The target is the CRISPR system Cms protein Csm2 from Mycobacterium tuberculosis.

Target sequence: MSVIQDDYVKQAEVIRGLPKKKNGFELTTTQLRVLLSLTAQLFDEAQQSANPTLPRQLKEKVQYLRVRFVYQSGREDAVKTFVRNAKLLEALEGIGDSRDGLLRFCRYMEALAAYKKYLDPKDK

Starting nanobody, numbered sequentially along the chain: EVQLVESGGGLVQPGRSLTLSCAASGFIFRLFVMGWYRQAPGKQRELVAAILSSATLLADSVKGRFTISRDNAKNSIYLQMNSLRPEDTALYYCAATSLRTLDRYWGQGTQVTVSS

Here is the predicted structure of the unmutated complex.
């Protein structure tokens, strides 16, 4: 993935293209917030790590995150479409063992949530 | 063709244990999130447990009583159910979800009945 400025432009297009209904997006801010909350602890732990290679405990938490994203996608069609369109499972796989890769993934999630809120400010 | 075959269900008394098995075929096992769901009469199907590699997710209602495990050599998952309660009575389904497509596949289910 490109760095913050390039990711911001690409992230804008992903959110704009999500399915809509009469008064906003099918994806709700609450549904997106569930996914974001799952990444928040990982962001903090990765920032505190000095090692550019993720320690085993963080790698296990990335696998847990994949399980949770798959689960939420199976519960909510709007989440499934979002996870597919934003290529989140591909992005999670692409982290590999990289600390910087995990940090960028978490920042991507924050940007997606911020842009959804910007485009749909009254949605809860 | 994806196939999921559950076994190990039955009638047991409260407080007893039961182990469910699910044998999988027709897909690359490590590329799927595997899990157990259950459906009680009149209720929606709900997640019981899921596993990918060593990472596991358990429903709050079964934490401390149920354990999910995975044997990649046998393409199988297991649900160890201890301290069974009448509210655990349900049809238990094995499920497989592709990490690549998010397509989800179900087995036929195995009945677990917990009754005196």
């Amino acid at each position: 993935m490109s760095v913050i400025q390039d990711d911001y432009v690409k992230q804008a297009e992903v959110i704009r293209g999500l399915p809509k209904k009469k008064n906003g997006f099918e994806l709700t801010t609450t549904q997106l917030r569930v996914l974001l909350s799952l990444t928040a602890q990982l962001f903090d732990e990765a920032q505190q790590s000095a090692n550019p290679t993720l320690p085993r405990q963080l790698k296990e938490k990335v696998q847990y995150l994949r399980v949770r994203f798959v689960y939420q996608s199976g519960r909510e069609d709007a989440v499934k479409t979002f996870v597919r369109n934003a290529k989140l499972l591909e992005a999670l796989e692409g982290i590999g063992d990289s600390r910087d890769g995990l940090l960028r993934f978490c920042r991507y999630m924050e940007a997606l949530a911020a842009y959804k809120k910007y485009l749909d400010p009254k949605d809860k | 063709e994806v196939q999921l075959v559950e076994s190990g269900g039955g009638l047991v008394q409260p407080g007893r244990s039961l182990t469910l098995s699910c044998a999988a075929s027709g897909f690359i096992f490590r590329l799927f999130v595997m899990g157990w769901y259950r459906q009680a009469p009149g209720k929606q199907r709900e997640l019981v447990a899921a596993i990918l590699s060593s990472a596991t997710l358990l429903a709050d209602s079964v934490k401390g009583r149920f354990t999910i495990s995975r044997d990649n050599a046998k393409n199988s998952i297991y649900l160890q159910m201890n301290s069974l309660r009448p509210e655990d009575t349900a049809l238990y389904y094995c499920a497989a979800t592709s990490l690549r497509t998010l397509d989800r596949y179900w087995g036929q289910g195995t009945q677990v009945t917990v009754s005196s």

All structures and binding effects described here, however reasonable they look, are computed rather than measured.

In the starting binder, CDR2 residue Leu52 rests against the target's Arg66 and Val67, and Leu57 against its Tyr64, Val67, Arg68 and Tyr71, while CDR3 residue Thr97 meets its Val70. Is predicted binding up, down or flat after Leu52Trp+Leu57Phe+Thr97Ile?

Far down. The mutant has no reliable modelled position on the target, so its contacts cannot be read. Three larger side chains may overcrowd the interface, but no single change can be blamed. The starting design is kept.

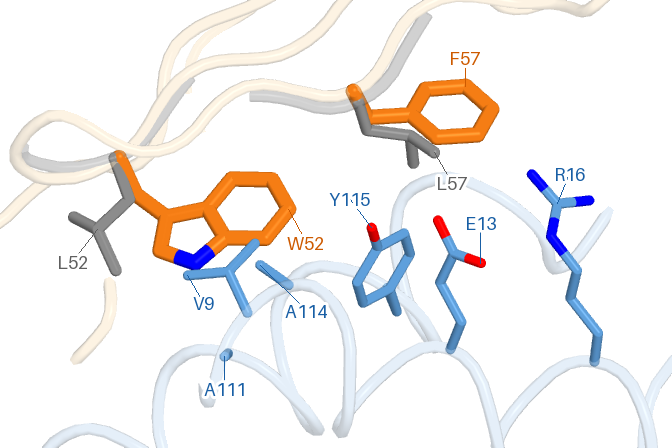
Leu52Trp+Leu57Phe is shown with the old binder laid onto the new pose, old side chains in gray, new ones in orange, and target residues Val9, Glu13, Arg16, Ala111, Ala114 and Tyr115 in blue. Throughout, dashed lines are the polar contacts of just the one model drawn; the text follows the consensus of the predictions, so the two can differ.

The binder's Thr101, in CDR3, forms a backbone hydrogen bond with the target's Arg84. Is the Thr101Asn mutant predicted to bind worse than the starting design?

Yes, far worse. No dependable bound arrangement emerges. Asparagine offers the same backbone atoms, so threonine's branched side chain may matter for holding the loop in shape. Thr101 stays.

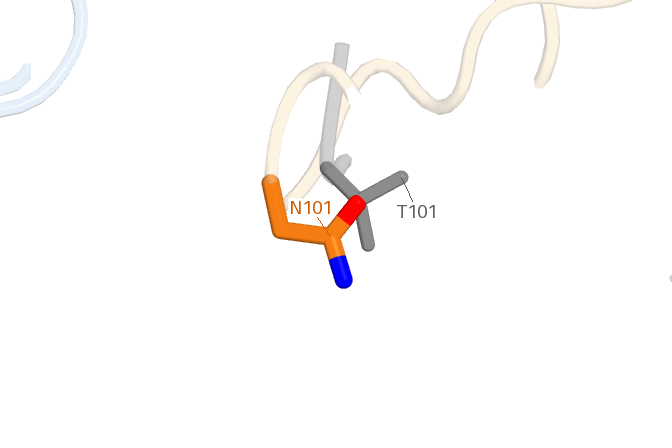
Thr101Asn is shown with no target residue near enough to be drawn.

Ala50, in the binder's CDR2, only grazes the target's Val67. In which direction, if any, does Ala50Leu move predicted binding?

Upward: it improves. Leu50 sits against both Val67 and Tyr71 of the target. The longer nonpolar side chain probably fills space that a methyl group leaves open, covering more of this hydrophobic patch. This mutant becomes the best design so far.

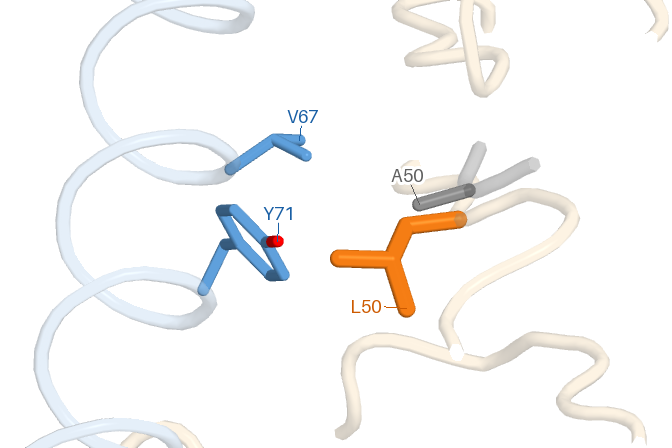
Ala50Leu is shown with target residues Val67 and Tyr71.

The binder's Ala55, also in CDR2, nestles against the target's Gln63 and Tyr64. Might the Ala55Lys mutant be expected to bind more poorly?

Yes, much poorer binding is expected. Lys55 forms a salt bridge with the target's Glu60, and the binder's Arg100 and Asp103 gain bridges to the target's Glu93 and Arg84. However, the binder's Leu57 loses the target's Arg68 and Tyr71, and its Leu102 exchanges target Val70 for Arg84. The long, charged side chain seems to shift the binder, sacrificing packing that salt bridges cannot repay. Ala55 is retained.

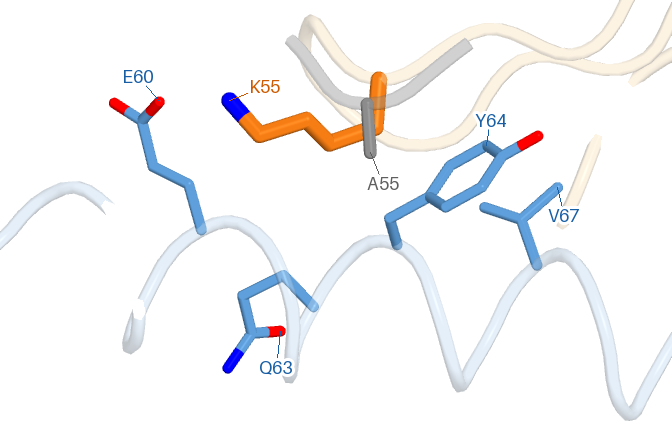
Ala55Lys is shown with target residues Glu60, Gln63, Tyr64 and Val67.

Ser53, in the binder's CDR2, has no lasting contact with the target. Is modelled binding up, down or flat after Ser53Asn?

Roughly flat. Asn53 finds no steady partner either. Elsewhere, the binder's Leu102 picks up the target's Arg84, while its Ala55 slips off the target's Tyr64. Exchanging one unengaged, neutral polar residue for another apparently matters little, and the change is not carried forward.

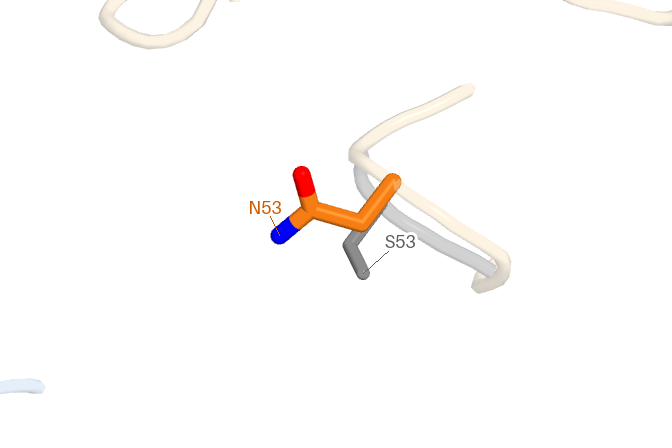
Ser53Asn is shown with no target residue within drawing range.

Ser53Asp puts a negative charge in place of that same unengaged serine. Is this mutant predicted to bind worse than the best design so far?

No, it is predicted to bind slightly better. Asp53 makes a hydrogen bond to the target's Gln63. Aspartate is about the size of asparagine, so the small gain probably comes from its carboxylate, a stronger acceptor for the glutamine's amide hydrogens. Ser53Asp joins Ala50Leu in the best design so far.

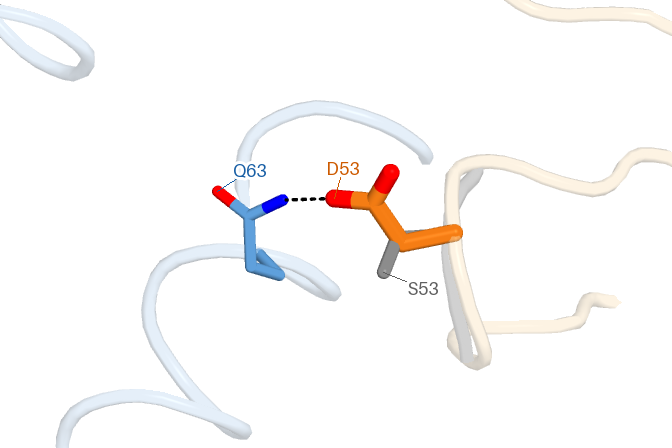
Ser53Asp is shown with target residue Gln63.

The binder's Leu102, in CDR3, is surrounded by the target's Val70, Ser73, Lys80, Val83, Arg84 and Leu89. Which way, if either, does computed binding move with Leu102Tyr?

Downward, by a large margin. Tyr102 hydrogen-bonds to the target's Glu90 and to the backbone of its Val83 and Leu89, but leaves Val70 and Ser73. In CDR2, Leu52 loses the target's Val67 and Asp53 loses its bond to the target's Gln63. The long, flat side chain probably fits poorly where leucine sits, displacing the binder despite the new hydrogen bonds. Leu102 stays.

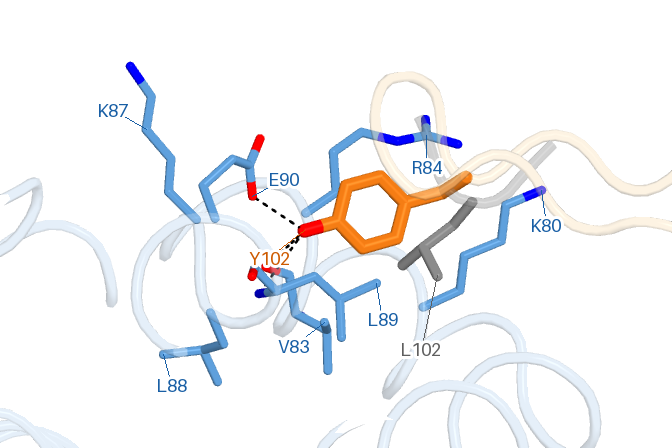
Leu102Tyr is shown with target residues Lys80, Val83, Arg84, Lys87, Leu88, Leu89 and Glu90.

The binder's Arg104, in CDR3, only brushes the target's Gly74 in the best design so far, though it hydrogen-bonds to that residue's backbone in the starting design. Might Arg104Ser be expected to weaken binding?

Yes, far weaker binding is expected. Ser104 makes no consistent contact with the target. A new salt bridge from binder Arg100 to target Glu93 and a backbone hydrogen bond from binder Leu102 to target Lys80 do not compensate. Arginine's reach or charge may matter, but losing so light a contact does not explain so large a drop. Arg104 is kept.

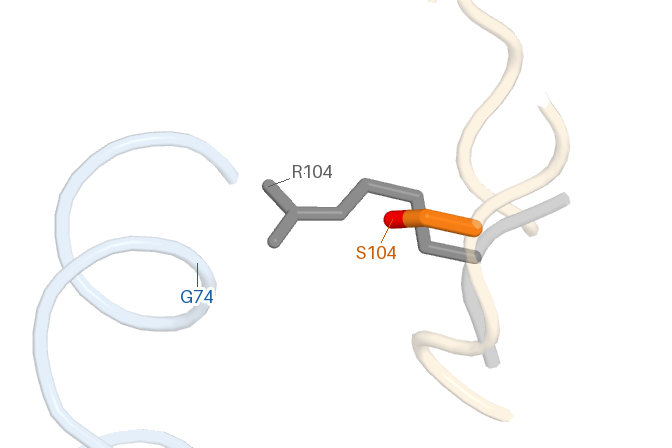
Arg104Ser is shown with target residue Gly74.

The binder's Asp53 holds a hydrogen bond to the target's Gln63. Is predicted binding up, down or flat after Asp53His?

Down. His53 merely skims the target's Gln63 and Arg66, and the binder's Leu102 loses the target's Val70. The bulkier, mostly neutral ring seems unable to reproduce the carboxylate's hydrogen bond. Asp53 remains.

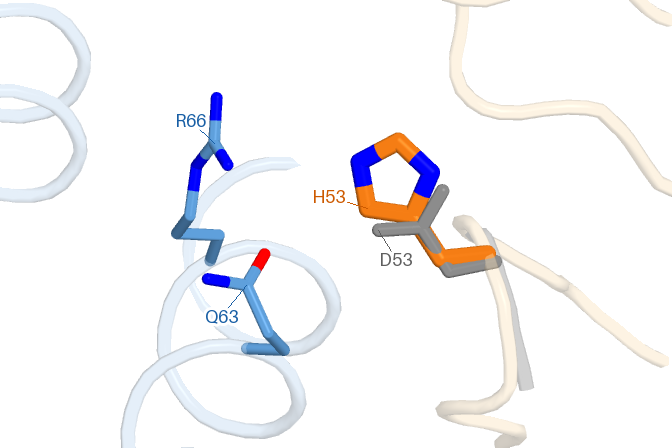
Asp53His is shown with target residues Gln63 and Arg66.

The binder's Ile28, in CDR1, has no steady partner on the target. In CDR2, Thr56 lightly touches the target's Tyr64, and Leu57 lies across the target's Tyr64, Val67, Arg68 and Tyr71. Is the Ile28Thr+Thr56Ala+Leu57Phe mutant predicted to bind worse than the best design so far?

No, its predicted binding is better. Thr28 remains unengaged and Ala56 still just reaches target Tyr64, while Phe57 gives up target Val67 but keeps Tyr64, Arg68 and Tyr71. An aromatic ring plausibly suits two tyrosines and an arginine, although the gain cannot be assigned to any one change. Phe57 is at least tolerated here, which the earlier mutant with Trp52 and Ile97 could not show. All three changes are carried forward.

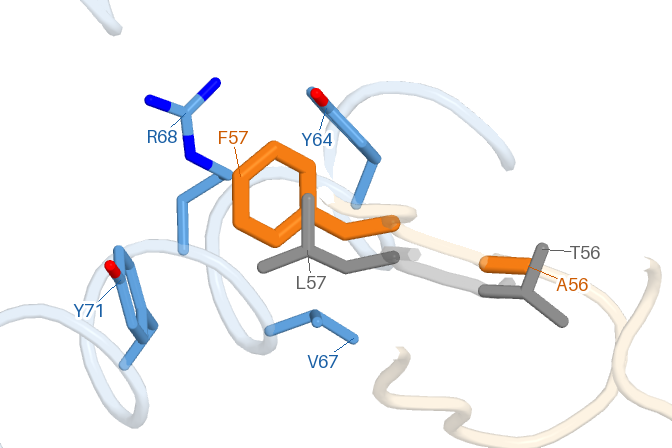
Thr56Ala+Leu57Phe is shown with target residues Tyr64, Val67, Arg68 and Tyr71.

The binder's Leu50 covers the target's Val67 and Tyr71, its Phe57 meets the target's Tyr64, Arg68 and Tyr71, and its CDR3 residue Arg100 has no stable contact. In which direction, if any, does Leu50Ala+Phe57Leu+Arg100Lys move modelled binding?

Downward: it deteriorates. Ala50 hardly reaches target Val67 and loses Tyr71, Leu57 regains target Val67, and Lys100 stays unengaged. Since Ala50Leu helps on its own, undoing it probably contributes, but the effects of the other two changes cannot be separated. None of the three is kept.

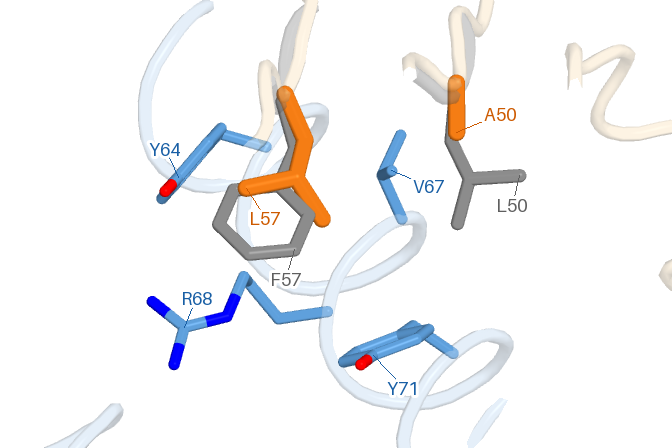
Leu50Ala+Phe57Leu is shown with target residues Tyr64, Val67, Arg68 and Tyr71.

Ala55Met places a long, uncharged side chain where the binder's alanine meets the target's Gln63 and Tyr64. Might this mutant be expected to bind more poorly?

Yes, it is expected to bind far more poorly. Met55 keeps both neighbours and adds the target's Val67. Binder Ala56 also gains a backbone hydrogen bond to target Tyr64, and binder Leu102 reaches target Arg84. Yet the binder's Leu52, Asp53 and Phe57 lose their respective contacts with the target's Arg66, Gln63 and Tyr64. With lysine and methionine both faring badly, size is a likelier problem than charge. Ala55 stays.

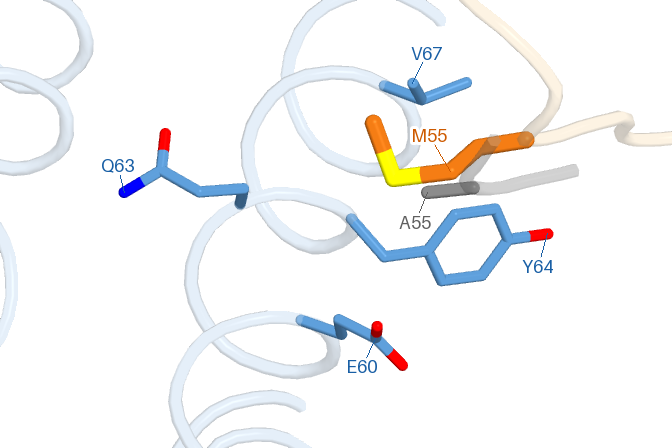
Ala55Met is shown with target residues Glu60, Gln63, Tyr64 and Val67.

Asp53Gln replaces the binder's hydrogen-bond partner for target Gln63 with a longer, neutral amide. Is computed binding up, down or flat?

Sharply down. Gln53 leans on the target's Gln63 without hydrogen-bonding to it. In CDR3, Thr101 and Asp103 lose their bonds to the target's Arg84, and Leu102 loses the target's Val70. The extra length may tilt the binder, which would fit the near-neutral result for the shorter asparagine. Asp53 is retained.

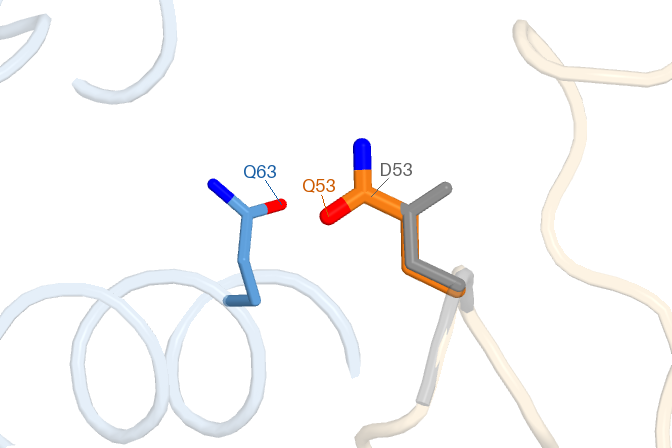
Asp53Gln is shown with target residue Gln63.

The binder's Leu52 now rests against the target's Arg66. Is the Leu52Tyr mutant predicted to bind worse than the best design so far?

Yes, worse. Tyr52 contacts the target's Gln63 as well as Arg66, but binder Asp53 loses its hydrogen bond to Gln63, and binder Leu102 comes away from target Val70. The larger ring probably intrudes on the space that its neighbour's hydrogen bond needs. Leu52 stays.

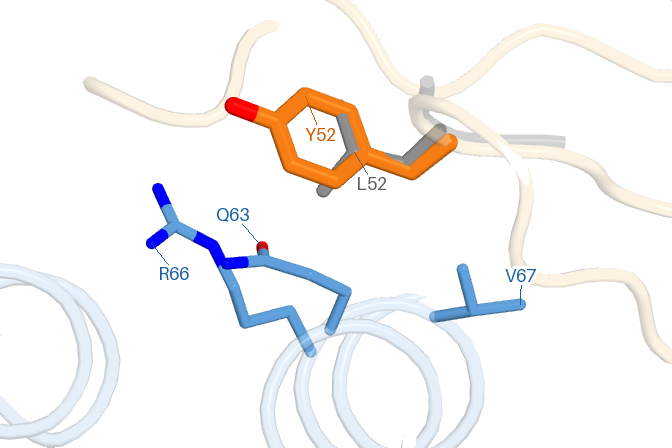
Leu52Tyr is shown with target residues Gln63, Arg66 and Val67.

The best design overall carries Ile28Thr+Ala50Leu+Ser53Asp+Thr56Ala+Leu57Phe. It is predicted to bind far better than the starting nanobody, and its interface is modelled with confidence.

Final sequence: EVQLVESGGGLVQPGRSLTLSCAASGFTFRLFVMGWYRQAPGKQRELVALILDSAAFLADSVKGRFTISRDNAKNSIYLQMNSLRPEDTALYYCAATSLRTLDRYWGQGTQVTVSS

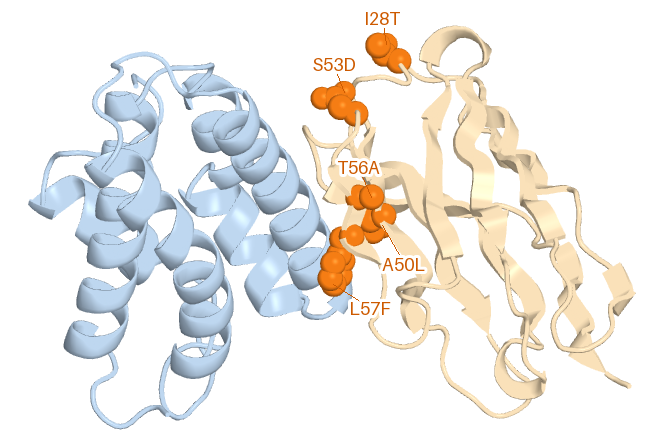
The whole final complex is shown with the target in pale blue, the binder in pale orange, and the side chains that differ from the start as orange spheres.

The predictions favor a binder that covers the target's helical stretch from Gln63 to Tyr71 with closely fitting, mostly nonpolar side chains. Leucine at binder position 50 covers target Val67 and Tyr71, framework Leu47 also meets Tyr71, and the binder's Val33 and Thr97 rest on target Val70. Phenylalanine at binder position 57 sits against the target's Tyr64, Arg68 and Tyr71, though its benefit is seen only in company with Thr28 and Ala56. Elsewhere in CDR2, the predictions favor leucine at 52, a small alanine at 55 and, by a slight margin, aspartate at 53 to hydrogen-bond with target Gln63.

In CDR3, they favor keeping Leu102 among the target's Val70, Ser73, Lys80, Val83 and Leu89, with binder Leu99 also against Leu89. Around that nonpolar contact, the binder's Thr101 backbone and acidic Asp103 hold target Arg84, and its long Arg104 reaches the backbone of target Gly74.

The predictions argue against long side chains at binder position 55, tyrosine at 52 or 102, histidine or glutamine at 53, asparagine at 101 and serine at 104. Added bulk appears useful where there is room for it, as at position 50, while new salt bridges and hydrogen bonds do not rescue the mutants that disturb the existing packing.